User: The target is a DUF3859 domain-containing protein from Bacteroidia.

Target sequence: MRRKNPIFKIYSYGEYSRWNRESKEIPKILNFTTTIEAEIGTEFGYVLHIKNGKSENIKYKIEHPPFKNENGEIVPPFEGWEFIRTNDYRFYLGDCIWEPLEDKLGDWELTTYHNGKAVAKKLFKVVKKEN

Starting nanobody, numbered sequentially like the target: QVQLQESGGGLEQAGDSLRLSCAASGLTFGNFPMGWFRQAPGKEREFVAYISPSGGNTYYTNSVKGRFTISRDNAKNTVYLQMNSLKPEDTAVYYCARSPYFSYSPPAEYYDYWGQGTQVTVSS

Modelled complex:
Amino acid sequence: MRRKNPIFKIYSYGEYSRWNRESKEIPKILNFTTTIEAEIGTEFGYVLHIKNGKSENIKYKIEHPPFKNENGEIVPPFEGWEFIRTNDYRFYLGDCIWEPLEDKLGDWELTTYHNGKAVAKKLFKVVKKEN
Amino acid sequence: QVQLQESGGGLEQAGDSLRLSCAASGLTFGNFPMGWFRQAPGKEREFVAYISPSGGNTYYTNSVKGRFTISRDNAKNTVYLQMNSLKPEDTAVYYCARSPYFSYSPPAEYYDYWGQGTQVTVSS
């Protein structure tokens, strides 16, 4: 029996193409950067390449500036999980900037966890795109 | 083929309760946020509720907060909307939707799969 520990590596990070609603493929990398010059619709994050992880679970967290929901409550960090279906797997963790732009500016920290340990982390600084 | 199907709509009286369900075929919900939207006659579709992939984070539009509860059962691949203290203003077609983004996203254009809708009618 051949058993190998899962390997996690950030494959790409930065600004990505907009999500194609007709395709389930990972967005395409446009610009490798941790400073995101954003406008409404800007897609950013990282692609995590996972080897030897078939049947494992990962959890993720997106920490963001303290913007508020429609009820005036500060929105807590976004979180979720992903099931790894193959031993050569690519996972996109990212977000798309929505209105209003101004309260999305600042630090965004994207973290992926496996078995309670951070296996990928990236800090992005989102700034307003200028002319 | 991916399908989202709402069920549980109907005719209710003000003050009644109703539970909507949204089931998927060909897709698991567990990796994706889900939302409920509604569209009243002559009005634009509006955001109602959001739930994170784990179910740990929920958000509601002001007019339903305290009365509606969104929940999910990932083992059954189903999202629910429990609607208590119904008002005539809640009359609408209710849609469930899936977001490919991990963040809370109220605008409808950030959702990529939609159900067919279920009618909820509340009389006074």

Model: Every structure and effect described here comes from computational prediction, with nothing measured.

User: The first round changes the binder's phenylalanine 102 to proline and tyrosine 110 to arginine, both in CDR3. The start has no reliable pose to show their contacts. Does this do anything to binding?

Model: Yes, it greatly strengthens predicted binding, and this design becomes the incumbent. Pro102 rests against the target's Tyr60, Ile62 and Asp95. Arg110 forms a salt bridge with target Asp95, hydrogen-bonds to the Cys96 backbone and touches Trp98. A stiffer loop and a complementary charge may both help.

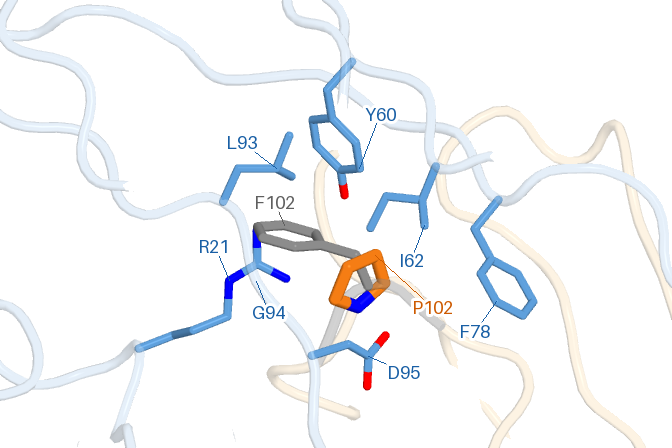
Phenylalanine 102 to proline near target Tyr60, Ile62 and Asp95, with the old side chain gray, the new one orange and target residues blue. Only one of the repeated predictions is pictured each time, with dashes for its possible hydrogen bonds; the discussion ignores those that don't recur across predictions.

User: Rank serine 99 to lysine plus proline 107 to phenylalanine against the incumbent. Neither CDR3 residue has a steady target contact beforehand.

Model: The incumbent is predicted to bind far more strongly. Phe107 reaches the target's Ile40, Cys96, Ile97 and Trp98, while Lys99 finds no partner. The pose shifts and hydrogen bonds elsewhere disappear, perhaps outweighing the new packing.

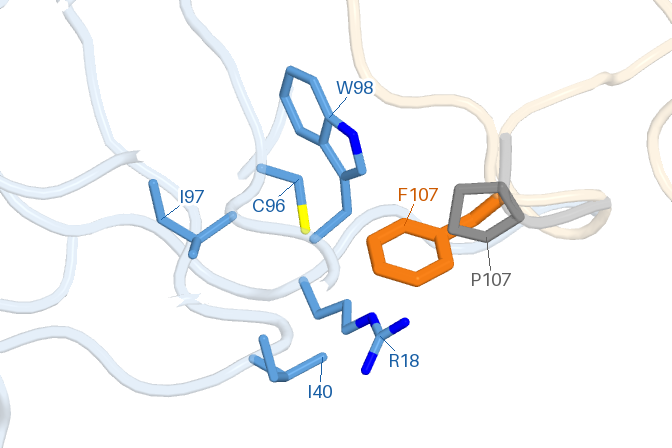
Proline 107 to phenylalanine near target Ile40, Cys96 and Trp98, with the old binder overlaid on the new pose.

User: Do asparagine 31 to leucine and proline 102 to methionine make a stronger partner? Asn31, in CDR1, touches target Trp81 and hydrogen-bonds to Glu82; Pro102 meets target Tyr60, Ile62 and Asp95.

Model: No, a much weaker one is predicted, with no dependable pose. Leucine lacks the hydrogen-bonding side chain and methionine lacks proline's rigidity, so either could be responsible.

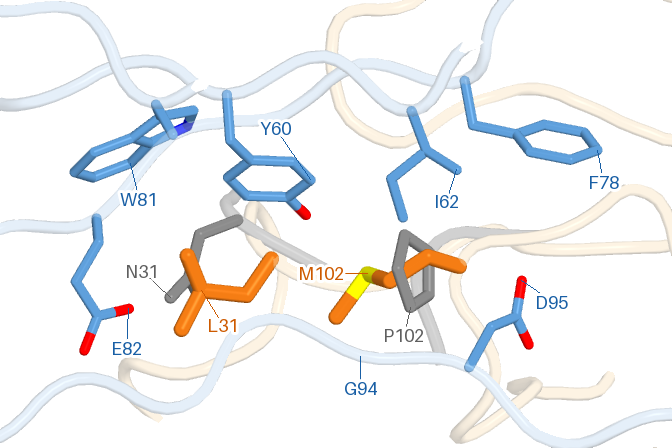
Proline 102 to methionine and asparagine 31 to leucine, with target Tyr60, Ile62, Trp81 and Glu82.

User: What about asparagine 31 to aspartate, arginine 98 to alanine and tyrosine 101 to tryptophan? Asn31 sits as before. In CDR3, Arg98 pairs with target Glu22, and Tyr101 hydrogen-bonds to target Glu43 and touches Asp95 and Cys96.

Model: Predicted binding weakens sharply, and the placement becomes uncertain. Possible causes include an acid beside target Glu82, a lost salt bridge and an oversized ring.

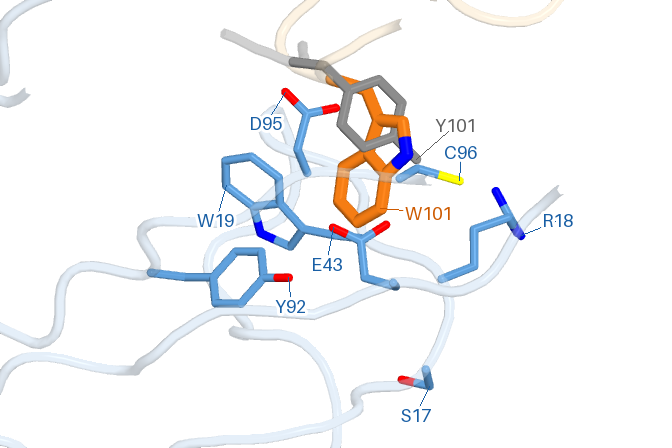
Tyrosine 101 to tryptophan near target Glu43, Asp95 and Cys96, with the variant overlaid on the earlier pose.

User: Rank phenylalanine 32 to tyrosine, tyrosine 101 to phenylalanine and alanine 108 to glutamate against the incumbent. Only Tyr101 has steady contacts, those just described.

Model: The variant appears stronger in the prediction, and all three changes carry forward. In a shifted pose, Phe101 lies against the target's Trp19, Tyr92 and Asp95. Glu108 makes a salt bridge and a backbone hydrogen bond with target Arg21, while Tyr32 grazes Glu82 and Arg85. Aromatic packing and charge pairing plausibly offset the lost hydroxyl at 101.

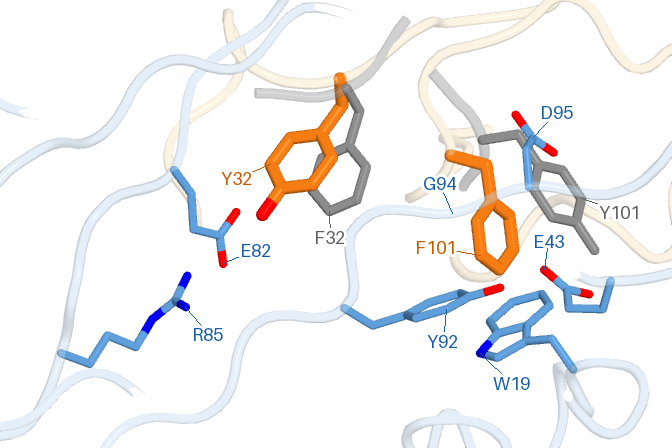
Tyrosine 101 to phenylalanine and phenylalanine 32 to tyrosine, with target Trp19, Glu82, Arg85 and Tyr92.

User: Do proline 100 to isoleucine, phenylalanine 101 to arginine and glutamate 109 to methionine make a stronger partner? Pro100 and Phe101 both lean on target Trp19, while Glu109 only brushes Trp19 and Arg21.

Model: No, the predicted partner is far weaker and has no trustworthy pose. Removing both rings beside target Trp19 may undo that patch, though none of the changes is isolated.

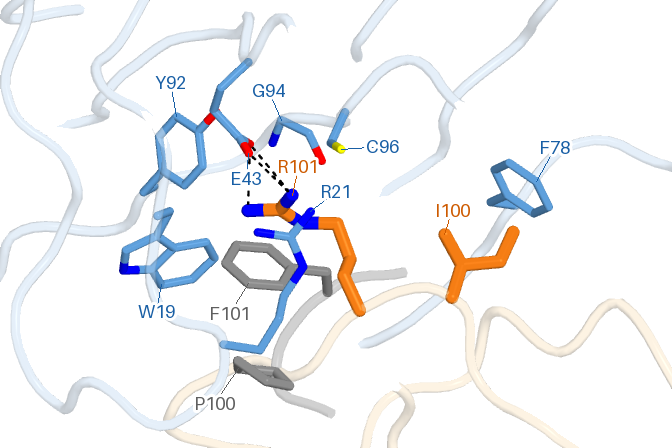
Phenylalanine 101 to arginine and proline 100 to isoleucine, with target Trp19 and Tyr92.

User: Does proline 107 to phenylalanine do anything when paired with glutamate 109 to aspartate? Pro107 has no steady contact, and Glu109 only those faint ones.

Model: Yes, predicted binding strengthens, giving a new incumbent. Phe107 covers the target's Ile40, Cys96 and Trp98, and the shorter Asp109 forms a salt bridge with Arg18. Phe107 also featured in the second round's loss, so its value seems to depend on context.

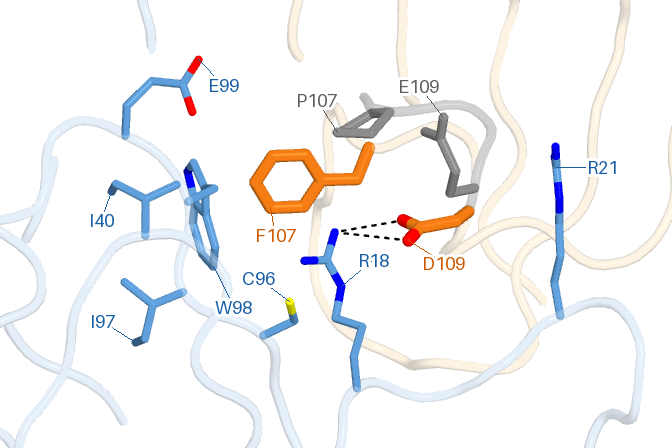
Proline 107 to phenylalanine and glutamate 109 to aspartate, with target Arg18, Ile40, Cys96 and Trp98.

User: In CDR2, rank serine 54 to glycine plus asparagine 57 to tyrosine against the incumbent. Ser54 has no lasting contact, and Asn57 touches target Pro76.

Model: Their predicted binding is about equal, so the incumbent stays. Tyr57 spreads over the target's Val75, Pro76 and Phe78, and Gly54 has no steady partner. The contacts don't explain why the extra packing brings no gain.

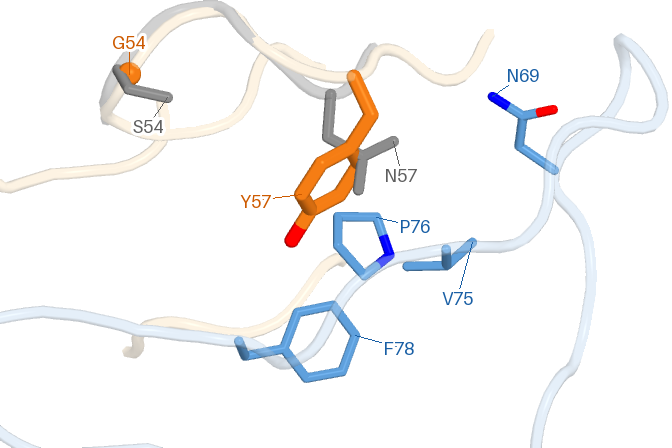
Asparagine 57 to tyrosine and serine 54 to glycine, with target Val75, Pro76 and Phe78.

User: Would proline 100 to phenylalanine and aspartate 109 to threonine give a stronger partner? They currently meet target Trp19 and Arg18, respectively.

Model: No, a far weaker one is expected, without a credible pose. Threonine cannot keep the salt bridge, and losing proline may loosen the loop.

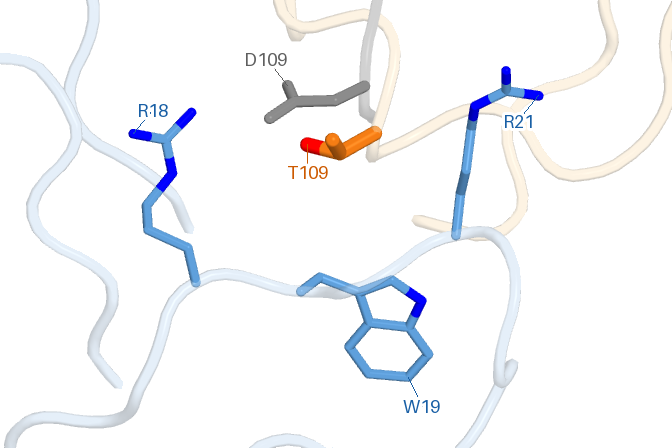
Aspartate 109 to threonine, with target Arg18, Trp19 and Arg21.

User: Do proline 102 to valine and tyrosine 111 to lysine affect binding? Pro102 now touches target Tyr60 and Phe78, and Tyr111 skims Arg21.

Model: Yes, predicted binding falls steeply, and no pose is convincing. As with methionine, proline's backbone constraint may be missed, though lysine near target Arg21 could also hurt.

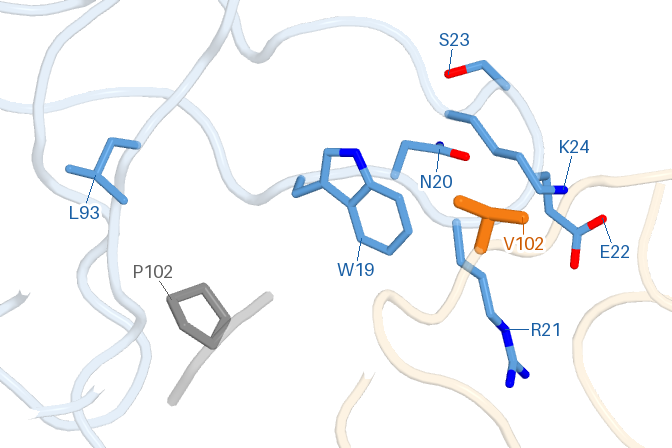
Proline 102 to valine, with target Trp19, Arg21 and Leu93, and the variant overlaid on the earlier pose.

User: Rank proline 53 to arginine plus tyrosine 113 to glutamine against the incumbent. Pro53, in CDR2, grazes target Glu79; Tyr113, in CDR3, rests on Lys24.

Model: They look equivalent in the prediction, and the incumbent remains. Arg53 gains a salt bridge and a hydrogen bond with target Glu79, while Gln113 lets go of Lys24. Gain and loss may cancel.

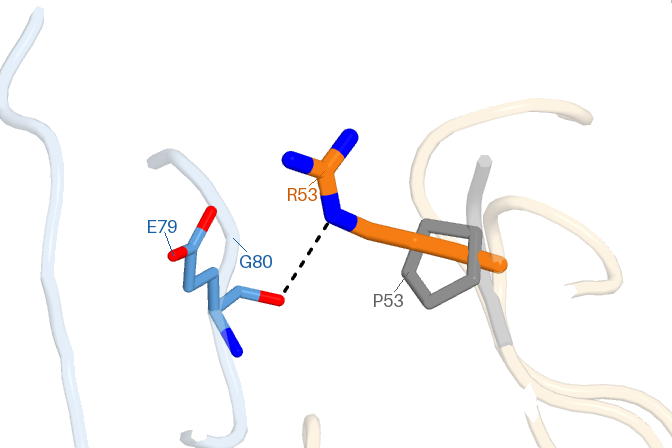
Proline 53 to arginine, with target Glu79 and Gly80.

User: Do phenylalanine 29 to leucine, asparagine 57 to tyrosine and serine 99 to lysine make a stronger partner? Only Asn57 has a steady contact, with target Pro76.

Model: Yes, a stronger one is predicted, and it takes over as incumbent. Tyr57 lies on the target's Val75 and Pro76 and hydrogen-bonds to Asn69, although Glu108 loses its salt bridge. Leu29 and Lys99 make no steady contact but might shape the loops. Tyr57 only tied alongside Gly54, so it cannot take sole credit.

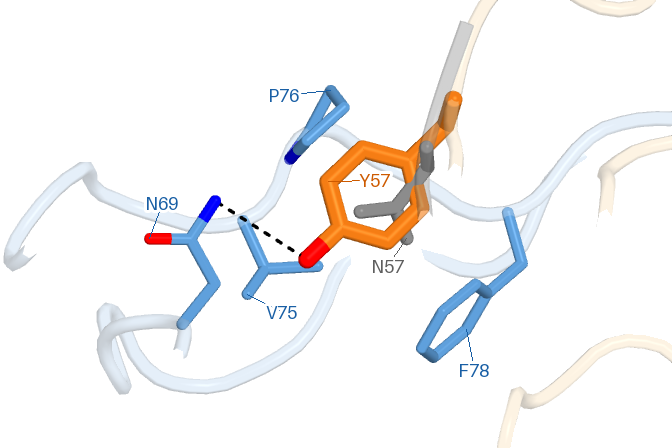
Asparagine 57 to tyrosine, with target Asn69, Val75 and Pro76.

User: Do phenylalanine 107 to arginine and tyrosine 113 to glycine alter binding? Phe107 covers target Cys96 and Trp98, and Tyr113 touches Lys24.

Model: Yes, they greatly weaken it in the model. Arg107 keeps only target Cys96, Gly113 loses Lys24, and the pose moves. A charged side chain probably suits this hydrophobic patch poorly, though glycine may contribute.

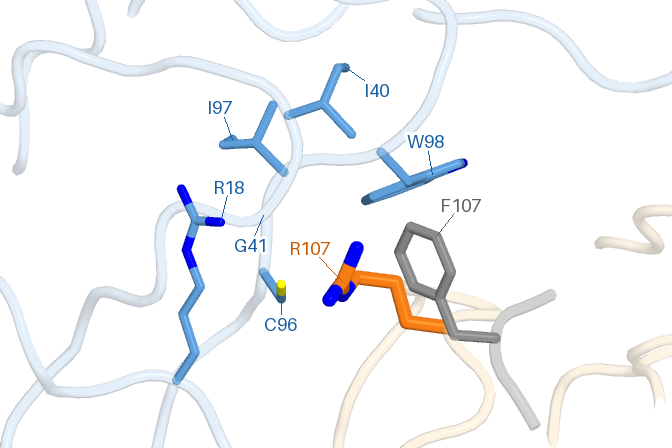
Phenylalanine 107 to arginine, with target Ile40, Cys96 and Trp98.

User: Rank asparagine 31 to tyrosine plus glutamate 108 to glutamine against the incumbent. Asn31 touches target Trp81, and Glu108 has a backbone hydrogen bond with Arg21.

Model: Neither design has a predicted edge, so the incumbent holds. Tyr31 hydrogen-bonds to the target's Asn57 and contacts Trp81, Glu82 and Phe83, while Gln108 hardly reaches Arg21. This may be another even trade.

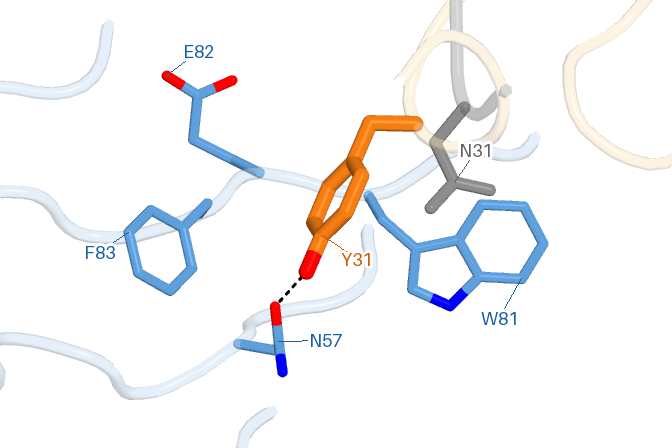
Asparagine 31 to tyrosine, with target Asn57, Trp81, Glu82 and Phe83.

User: Do proline 53 to threonine and arginine 110 to lysine give a stronger partner? Pro53 brushes target Glu79 and Gly80, while Arg110 bridges Glu43 and Asp95.

Model: No, a much weaker one is predicted. Thr53 touches target Gly80 and Trp81, and Lys110 keeps the Glu43 bridge but loses Asp95. Arginine's broad charged tip may be needed to span both acids, although threonine's effect isn't separated.

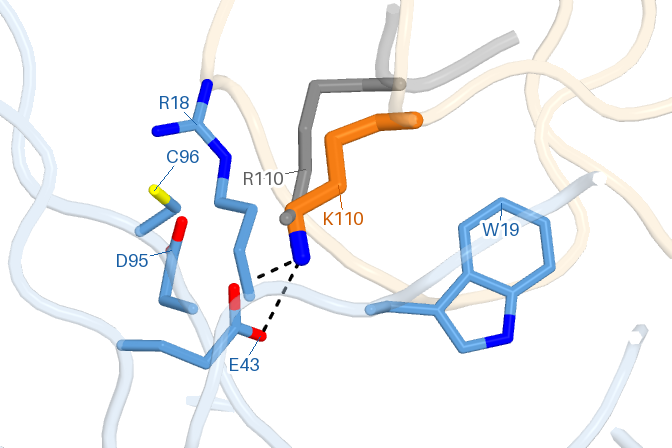
Arginine 110 to lysine, with target Glu43, Asp95 and Cys96.

User: Do phenylalanine 101 to glycine and phenylalanine 107 to leucine matter? Phe101 meets target Trp19 and Tyr92, and Phe107 meets Cys96 and Trp98.

Model: Yes, predicted binding drops heavily. Gly101 has no steady contact, and Leu107 retains only target Trp98. Lost aromatic packing is the likely cost.

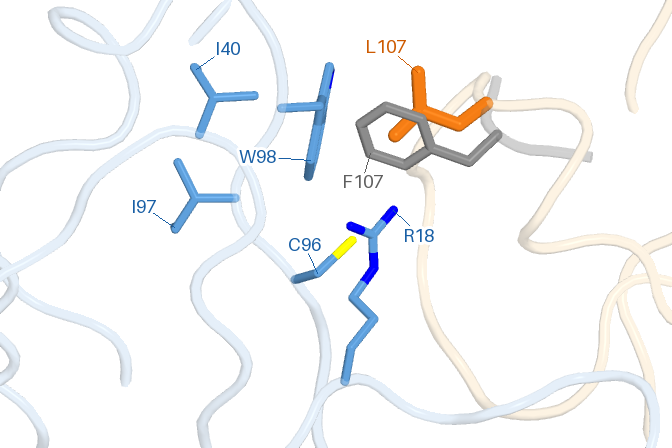
Phenylalanine 107 to leucine, with target Ile40, Cys96 and Trp98.

User: Which design is best overall, and what does this target want?

Model: The twelfth round's design has a confident modelled interface and is predicted to bind far better than the start.

Its sequence is: QVQLQESGGGLEQAGDSLRLSCAASGLTLGNYPMGWFRQAPGKEREFVAYISPSGGYTYYTNSVKGRFTISRDNAKNTVYLQMNSLKPEDTAVYYCARKPFPSYSPFEDRYDYWGQGTQVTVSS

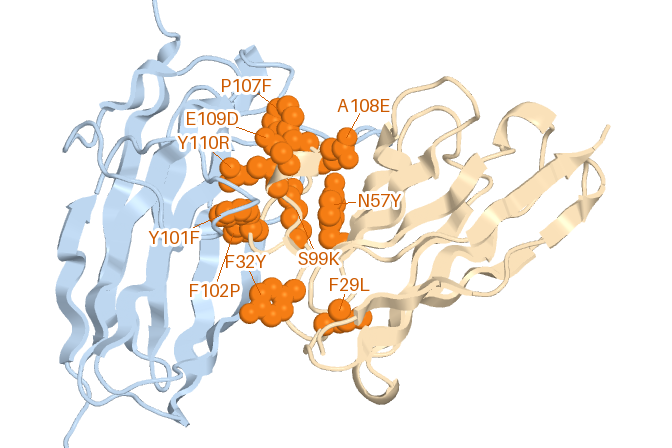
The final complex, with the target pale blue, the binder pale orange and side chains that differ from the start as orange spheres.

CDR3 carries most of the interface. Although the changes always came in groups, the predictions favor prolines at binder positions 100 and 102, phenylalanine at 101 against target Trp19 and Tyr92, and phenylalanine at 107 against Cys96 and Trp98. They also favor aspartate at 109 facing target Arg18, and arginine at 110 spanning Glu43 and Asp95.

The binder's unchanged Ser103 hydrogen-bonds to target Asp95, and its Tyr104 fits among Phe67, Val75, Phe78 and Trp98. In CDR2, Tyr57 and Tyr59 add support around target Asn69.

The predictions argue against replacing the prolines at 100 and 102, shrinking or charging the rings at 101 and 107, or substituting lysine at 110.